# Shaping a minibinder against a bacterial acyltransferase

A tyrosine set between two prolines marks one of the loops at the site studied here. The target is a bacterial protein of the lysophospholipid acyltransferase family, and the site combines loops and helices rich in hydrophobic and basic side chains.

Target sequence: MALKKVKKKLVSWLGPALAYWAIKFLGRTIRFEEINPEIPRAFWEKGLSFIGAFWHGRLLMMPLVYRGKRLSFLVSPHRDGQVVGKSLARFGFHAILGSTYRRGFSGFKEMVKAHQNGSDIGIAPDGPRGPRYRVQAGVIELAKLTGRPIIPVSFGASRKKTFKTWDHFLLPYPFSKGVFIWGEPIAVDRNGDRAHLEERRILLEKRLNELTERADHYFDSPHPKGRGEGEGTFGFDDPSAL

The binder is a helical minibinder of 68 residues.

Starting sequence: QSRRRRRLIMVVAYLLFIVLFAYYVRDANGDGGDDDDSFSIEDIMKFLESILDGSPEFREIWEELLRN

Folding the sequences together gives this model.
């Protein structure tokens, strides 16, 4: 149908720009807190790369929390992957086309290469097709191959719309409060057998779910000031305009 | 003037992103599905009202849009 083709072309053209500016607007208007920011900072300060893992439904705000030098993301080669990739490019990030699901090997070679060039890796281990909140083996295999730890991170907001898509995509409202929560690094033994890899997969899945639960209830608690003073508000403001 | 234009661009981009994403979600779920968590026109209007109540800067941008 010609309408379907036009709609897809319009999304391909306008989607990245709209996504970029929408994220900038949210970044300007949401008051963010960051929990355990020293975890990724320790890696960045030492010039060590890591694999950042987050649920697919929590990906929207992740460009705003990254403060390292180089980030590469695994994105789907079909449908919405090019839109996501073009959006990431506007933030100065690199998109690697591939999938851990259908062509599970595609993109791994490029991600290993990006790691060798000093890039951090961003991956949604339940994507691109879910099931939601289930870590797929690909991220664990990547950690085994690269020898770099996986650092889980999640996001929550005080006011949001959660869509009934497979990933429960979270759209935070402007002028709300947001929180990014980093978890402890998870190492994968380079010589680990299948039992070790499965144990690590379950551990990552547990940690991501715990962080996400914590993020989703963060603003339910009556502790407006005392908890945030040691963590600091990080600067998302664009000094040039926002 | 350029600050005002940037605010306008960001607000419009966010609203268009929401509309585009809501239509995408409805299309992906099929035409016959009733999805209570969908973003409707009424939800967009309530969302706009909430922003207007919480932001003098956004209200100024909105009022300028209505004047022109």
């Amino acid at each position: 149908m010609a309408l379907k083709k036009v709609k897809k072309k319009l999304v391909s053209w306008l989607g990245p720009a709209l996504a970029y500016w929408a994220i900038k607007f949210l970044g300007r208007t949401i008051r963010f807190e960051e929990i355990n920011p020293e975890i990724p900072r320790a890696f960045w300060e030492k010039g060590l790369s890591f694999i950042g893992a987050f649920w697919h439904g929590r990906l929207l705000m992740m460009p705003l929390v990254y403060r390292g030098k180089r980030l590469s993301f695994l994105v789907s080669p079909h449908r919405d992957g090019q839109v996501v990739g073009k959006s990431l490019a506007r933030f100065g990030f690199h998109a690697i086309l591939g999938s851990t699901y259908r062509r599970g090997f595609s993109g791994f070679k490029e991600m290993v290469k990006a790691h060798q060039n000093g890039s951090d890796i961003g991956i949604a281990p339940d994507g691109p097709r879910g099931p939601r909140y289930r870590v797929q083996a690909g991220v664990i295999e990547l950690a085994k191959l690269t020898g770099r730890p996986i650092i889980p991170v999640s996001f929550g907001a005080s006011r949001k719309k959660t869509f009934k898509t497979w990933d429960h995509f979270l759209l935070p409202y402007p002028f709300s409060k947001g929180v990014f929560i980093w978890g402890e690094p998870i190492a994968v033994d380079r010589n680990g057998d299948r039992a070790h890899l499965e144990e690590r997969r379950i551990l990552l899945e547990k940690r991501l779910n715990e962080l996400t639960e914590r993020a989703d209830h963060y603003f339910d608690s009556p502790h407006p000031k005392g908890r945030g003073e040691g963590e600091g508000t990080f600067g998302f403001d664009d000094p040039s305009a926002l | 003037q350029s600050r005002r234009r940037r605010r306008l661009i960001m607000v419009v981009a966010y609203l268009l992103f929401i509309v585009l994403f809501a239509y995408y979600v409805r299309d992906a779920n099929g035409d016959g599905g009733d999805d209570d968590d969908s973003f409707s026109i009424e939800d967009i209007m309530k969302f706009l009202e909430s922003i207007l109540d919480g932001s003098p800067e956004f209200r100024e941008i909105w009022e300028e849009l209505l004047r022109n």

Every structure and binding outcome below comes from computation, and none from measurement. Each round edits the running best, initially the starting design, which cannot be placed on the target with confidence. Edits always refer to the binder.

## Round 1: Y14L/G54L

Y14L/G54L, in helices 1 and 2 respectively, is predicted to be damaging. Leucine replaces both an aromatic ring and a flexible glycine, but neither design has a reliable pose from which to read a cause. The starting design stays.

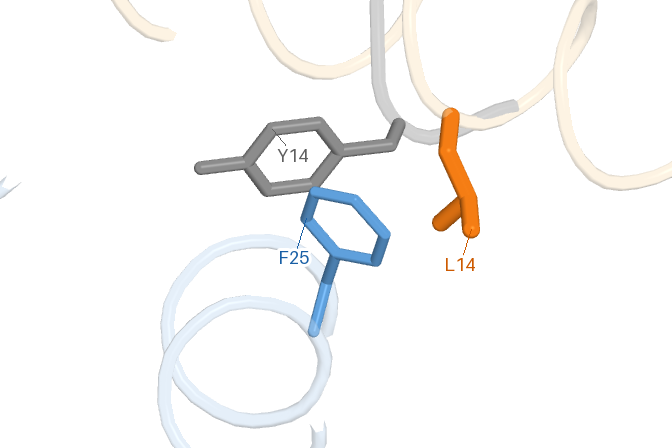
Y14L near target Phe25, with the old binder laid onto the new pose; close-ups show old side chains in gray, new ones in orange and target residues in blue. These views use one predicted model apiece and draw its polar contacts as dashes; the text goes by what most predictions agree on, which may be fewer bonds.

## Round 2: E57R

E57R leaves predicted binding about the same. With this charge in helix 3 reversed, the binder still finds no definite position on the target, and the edit is dropped.

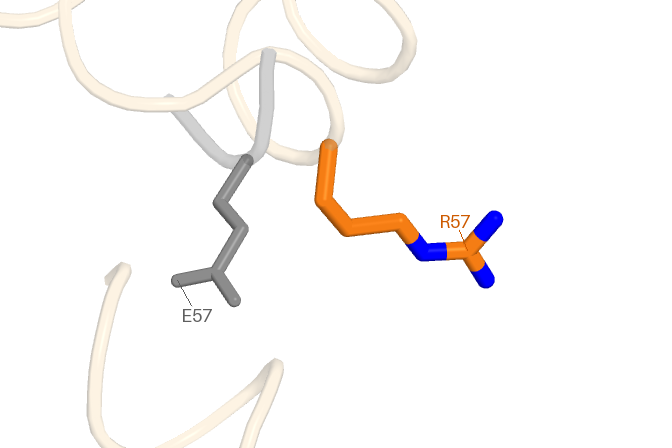
E57R, with the old binder laid onto the new pose and no target residue near enough to draw.

## Round 3: F17Q/G54P

The F17Q/G54P variant is predicted to bind more weakly and is discarded. Helix 1 loses a hydrophobic ring, and proline may strain helix 2, but there is no dependable pose against which to check either idea.

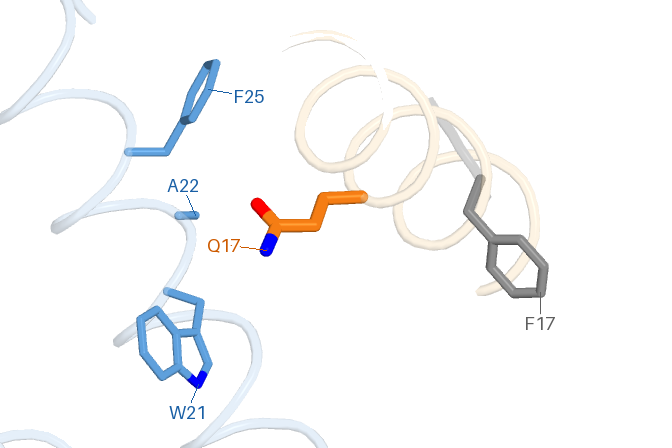
F17Q near target Trp21, Ala22 and Phe25, with the old binder overlaid on the new pose.

## Round 4: F21L/N68Q

With F21L/N68Q, the binder is predicted to bind more tightly. A credible pose appears, in which Leu21 of helix 1 rests against target Phe163 and Phe169, while the binder's terminal Gln68 makes no lasting contact. Branched leucine may fit these loop rings better than another ring does, although neither edit is tested alone. The variant becomes the running best.

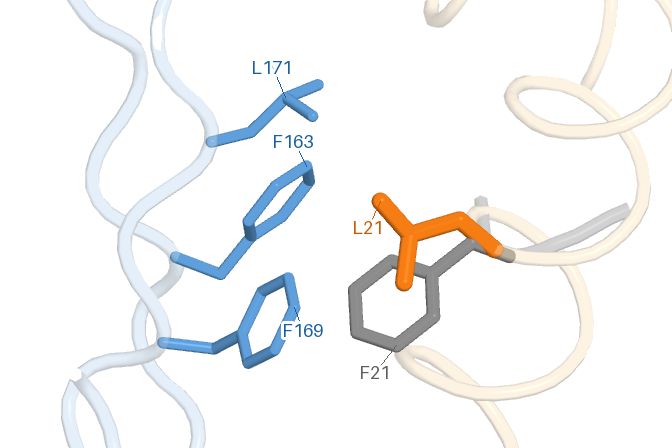
F21L beside target Phe163, Phe169 and Leu171.

## Round 5: A28E

A28E is predicted to be advantageous and is kept. In helix 1, alanine only grazes target Thr165, and glutamate brushes Thr165 and Trp166, which hardly explains the gain.

The pose shifts, however. Binder Tyr14 now hydrogen-bonds to the backbone of target Pro172, the backbone of binder Ser38 bonds to target Lys161, and binder Phe39 replaces Phe47 against target Phe163. Some other packing is lost, but the benefit may lie in this reseating.

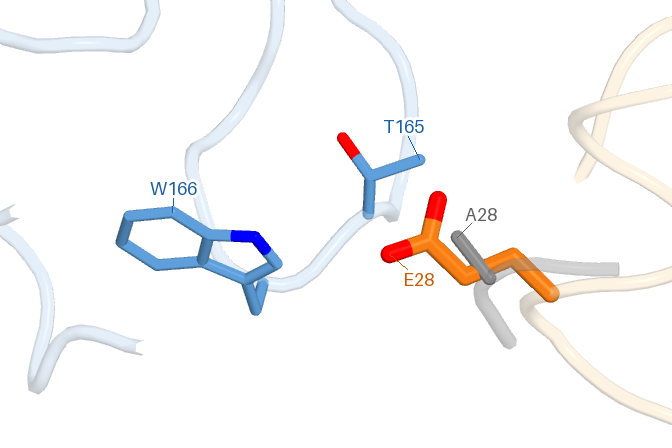
A28E beside target Thr165 and Trp166.

## Round 6: M10Q/D36F

M10Q/D36F is predicted to be severely damaging. Beforehand, Met10 in helix 1 lies against target Trp21, Phe25 and Arg28, and Asp36 in the binder's loop just reaches target Lys164. Afterward, no reliable pose remains. Lost methionine packing or an exposed ring in the loop could be responsible, and both edits are dropped.

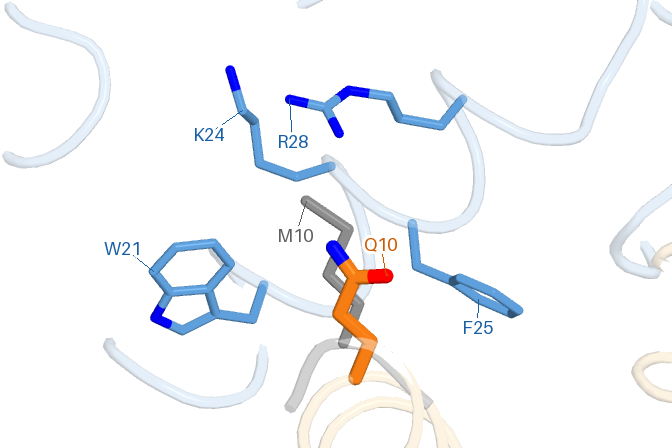
M10Q near target Trp21, Lys24, Phe25 and Arg28, with the variant laid onto the earlier pose.

## Round 7: V11A/S40D

Tighter binding is predicted for V11A/S40D, which becomes the running best. Binder Ala11 touches target Phe25 as valine did, and loop position 40 has no steady contact before or after. Binder Phe17 gains packing against target Leu60 and Leu171, while binder Asp43 loses its salt bridge to target Lys161. The smaller alanine may let helix 1 settle closer, though its contribution is not isolated.

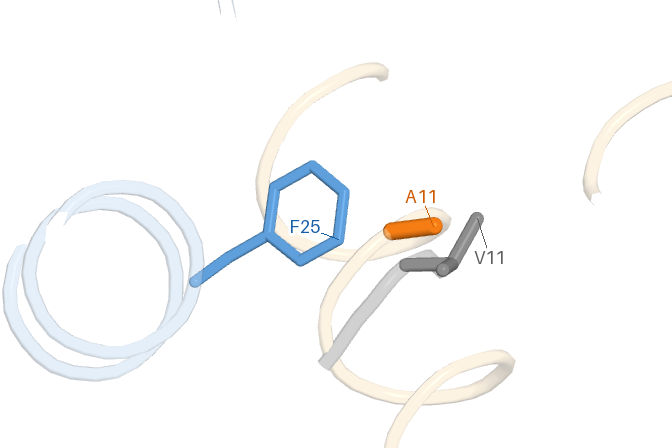
V11A beside target Phe25.

## Round 8: F47Y/I51T

F47Y/I51T, in helix 2, is predicted to weaken binding. Tyr47 retains the contacts with target Lys161, Leu171 and Tyr173, adds Phe163 and hydrogen-bonds to the Pro172 backbone. Binder Tyr14 loses its own bond to that backbone, so one bond may simply displace another. Thr51 still meets target Tyr173 and Pro174, but offers less hydrophobic surface than isoleucine. The running best stands.

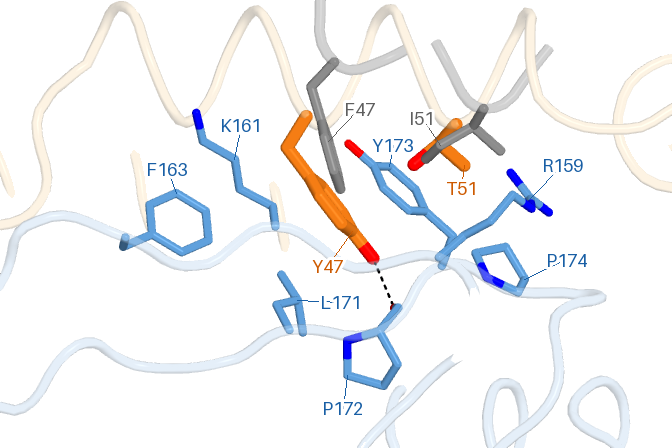
F47Y/I51T among target residues including Lys161, Leu171, Pro172, Tyr173 and Pro174.

## Round 9: R6M/D37E/F47W

R6M/D37E/F47W is predicted to be tolerated, with no clear gain. Met6 removes a positive charge near target Arg28 and leans on target Trp21, while Glu37 gives up the loop's contact with target Lys164. Trp47 lies against target Lys161, Phe163 and Leu171 and hydrogen-bonds to Tyr173, which binder Ser50 releases. Gains and losses may cancel, and the edits are not carried forward.

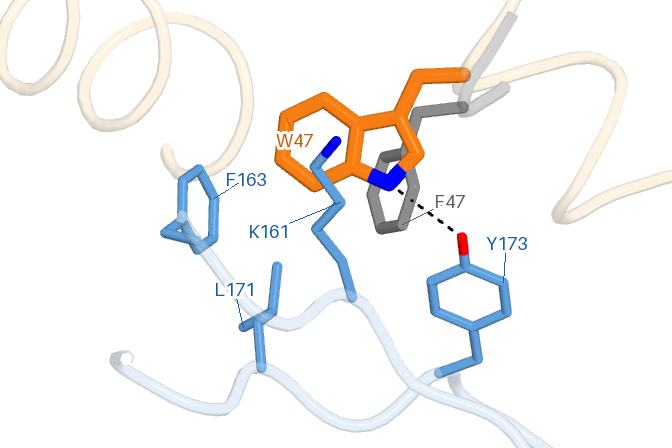
F47W beside target Lys161, Phe163, Leu171 and Tyr173.

## Round 10: R7L/I9L/M10E

The R7L/I9L/M10E variant is predicted to bind more tightly and takes over as the running best. In helix 1, Arg7 only skimmed the target, whereas Leu7 packs against target Phe25 and Arg28. Glu10 keeps methionine's contacts with target Lys24 and Phe25 and forms a salt bridge with Arg28. Binder position 9 makes no steady contact. Removing a positive charge and adding a negative one plausibly suits this basic patch, but the credit belongs to the set.

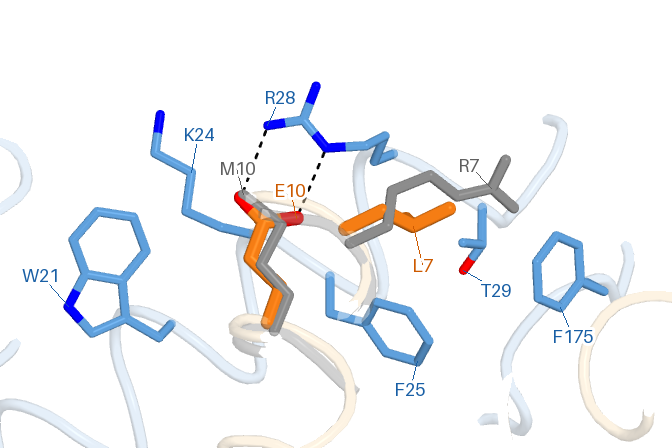
M10E and R7L near target residues including Trp21, Lys24, Phe25 and Arg28.

## Round 11: F47M/I51A

Much weaker binding is predicted for F47M/I51A. Met47 keeps target Tyr173 but loses Lys161 and Leu171, and Ala51 trades target Tyr173 and Pro174 for Phe175. Shrinking both side chains probably leaves helix 2 too little bulk to cover the target loop. Neither edit is kept.

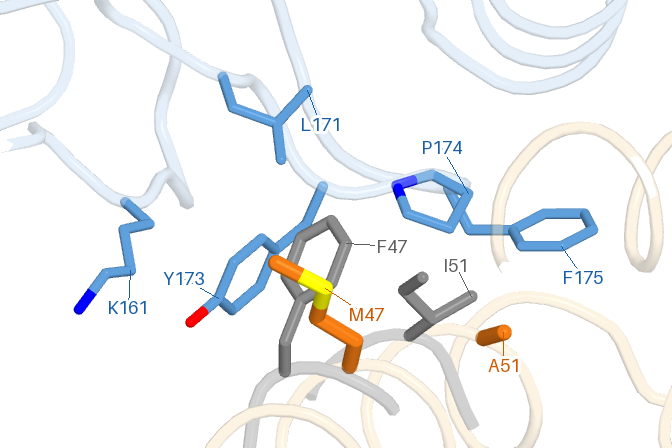
F47M/I51A near target Lys161, Leu171, Tyr173, Pro174 and Phe175, with the old binder laid onto the new pose.

## Round 12: F58Y

F58Y is predicted to be highly damaging and is rejected. In helix 3, Phe58 nestles among target Phe25, Pro174 and Phe175. Tyrosine loses the proline contact, and binder Leu7, Glu10 and Tyr14 also give up some packing. The only addition is a hydroxyl, which suggests that this hydrophobic cluster accommodates a polar tip poorly.

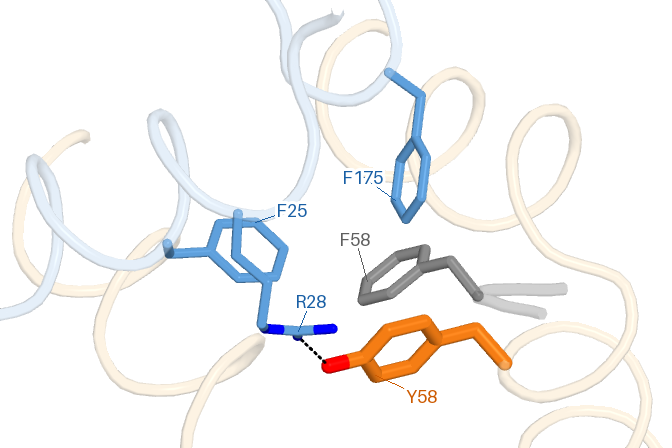
F58Y near target Phe25, Arg28 and Phe175, with the old binder overlaid on the new pose.

## Round 13: L16P/G54F

With L16P/G54F, the design is predicted to bind far more weakly. In the running best, Leu16 touches target Leu18, and the Gly54 backbone hydrogen-bonds to target Arg159. The variant can no longer be placed reliably and is set aside. Proline, lacking an amide hydrogen, may disrupt helix 1, or phenylalanine may crowd the space around position 54.

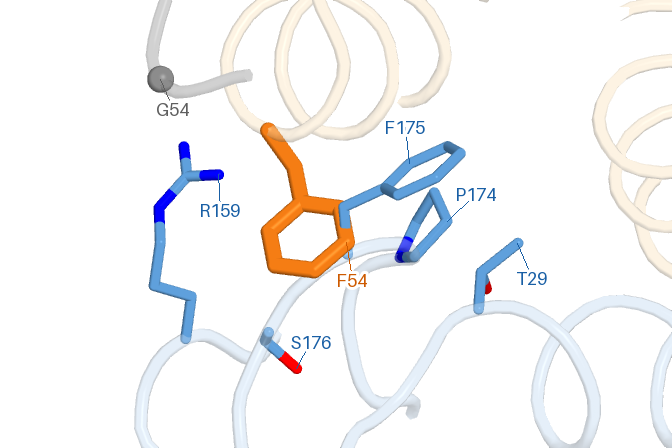
G54F near target residues including Arg159, Pro174 and Phe175, with the variant laid onto the earlier pose.

## Round 14: L20Y

L20Y is predicted to be roughly neutral. This helix 1 side chain moves its contact from target Val11 to Gly15, a helical turn away, where the absence of a side chain may leave room for a ring. Binder Leu7 loses touch with target Arg28. The running best keeps leucine.

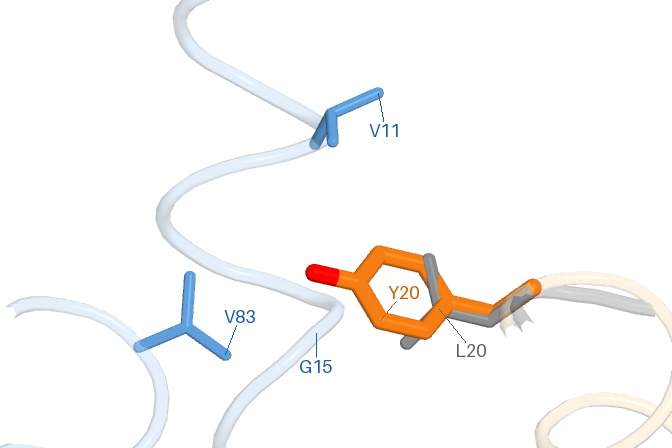
L20Y beside target Val11, Gly15 and Val83.

## Round 15: L16A/L48I

L16A/L48I is predicted to be advantageous, and both edits join the running best. Ala16 in helix 1 still reaches target Leu18, and position 48 in helix 2 has no persistent target contact with either side chain. The contacts do not explain the gain.

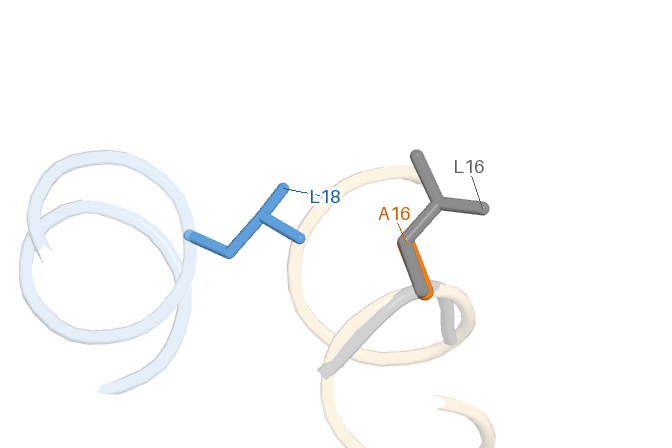
L16A beside target Leu18.

## Round 16: F47M

On its own, F47M is predicted to weaken binding greatly. Methionine retains target Leu171 and Tyr173 but loses Lys161, and binder Leu7, Ala13 and Tyr14 shed contacts along helix 1. A flexible chain apparently cannot brace the interface as a broad, flat ring does. The running best keeps Phe47.

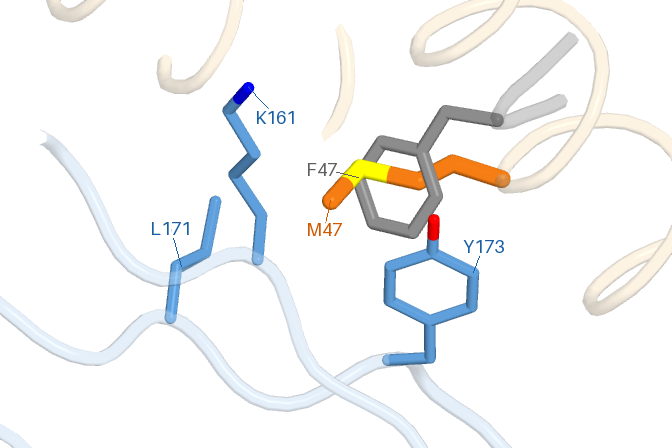
F47M near target Lys161, Leu171 and Tyr173, with the old binder laid onto the new pose.

## Round 17: Y23E/F47M/F58Y

Y23E/F47M/F58Y is predicted to be strongly damaging. Glu23 forms a salt bridge with target Lys7 where tyrosine had no steady partner, and Tyr58 hydrogen-bonds to target Arg28. Yet Met47 again loses target Lys161, and Tyr58 loses target Pro174. The new polar bonds seem unable to offset two edits that each fare badly alone, and the variant is dropped.

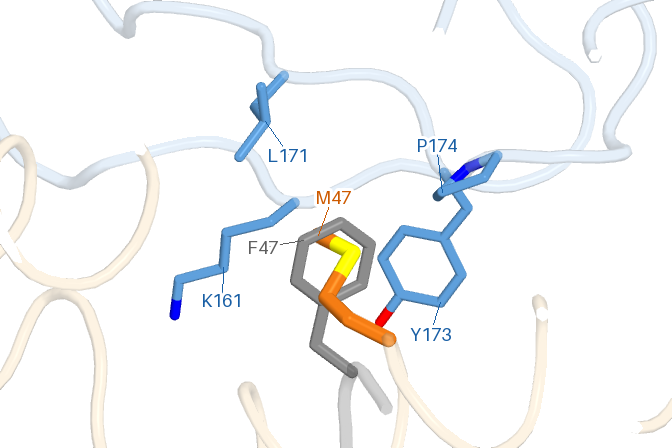
F47M near target Lys161, Leu171, Tyr173 and Pro174, with the old binder overlaid on the new pose.

## The resulting design

The best design overall comes from round 15 and carries R7L/I9L/M10E/V11A/L16A/F21L/A28E/S40D/L48I/N68Q. It is predicted to bind far more tightly than the start, through a confidently modelled interface.

Final sequence: QSRRRRLLLEAVAYLAFIVLLAYYVRDENGDGGDDDDSFDIEDIMKFIESILDGSPEFREIWEELLRQ

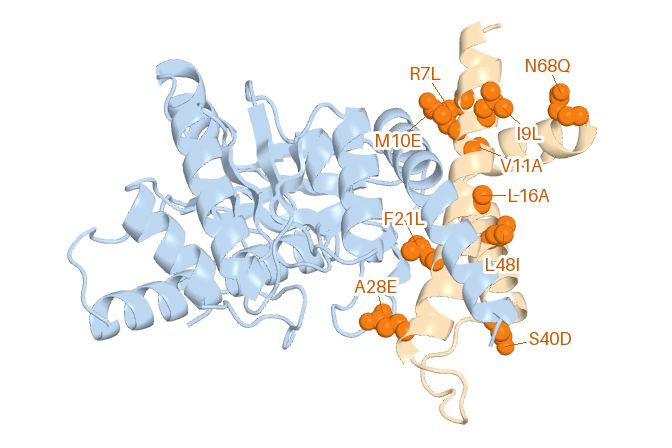
The final complex, with the target in pale blue, the binder in pale orange and side chains that differ from the start as orange spheres.

## What this target wants from a binder

The predictions favor a largely hydrophobic face on helix 1. Binder Tyr14 and Phe17 span target helix and loop, both touching target Ala22 and Leu171, and Tyr14 also bonds to the target's Pro172 backbone. Around them, the favored combination has leucine at 21 against target Phe163 and Phe169, leucine at 7 and alanine at 11 against target Phe25, and alanine at 16. Polar side chains complete the face: Glu10 pairs with target Arg28, Tyr24 bonds to target Asp80, and Glu28 meets target Thr165.

On helices 2 and 3, the predictions favor bulky nonpolar groups against the target loop around Tyr173. Binder position 47 prefers an aromatic ring, with phenylalanine retained and tryptophan tolerated alongside other edits. Ile51 covers target Tyr173 and Pro174, while Phe58 and Ile61 bridge target Phe25 and Phe175.

The clearest things to avoid are methionine at 47 and tyrosine at 58, each predicted to be very damaging alone. Prolines in the helices, smaller residues at 51 and replacements for Gly54 also appear unfavorable, although they are tested only in combination. In these predictions, an added hydrogen bond or salt bridge does not make up for disturbing the aromatic packing at binder positions 47 and 58.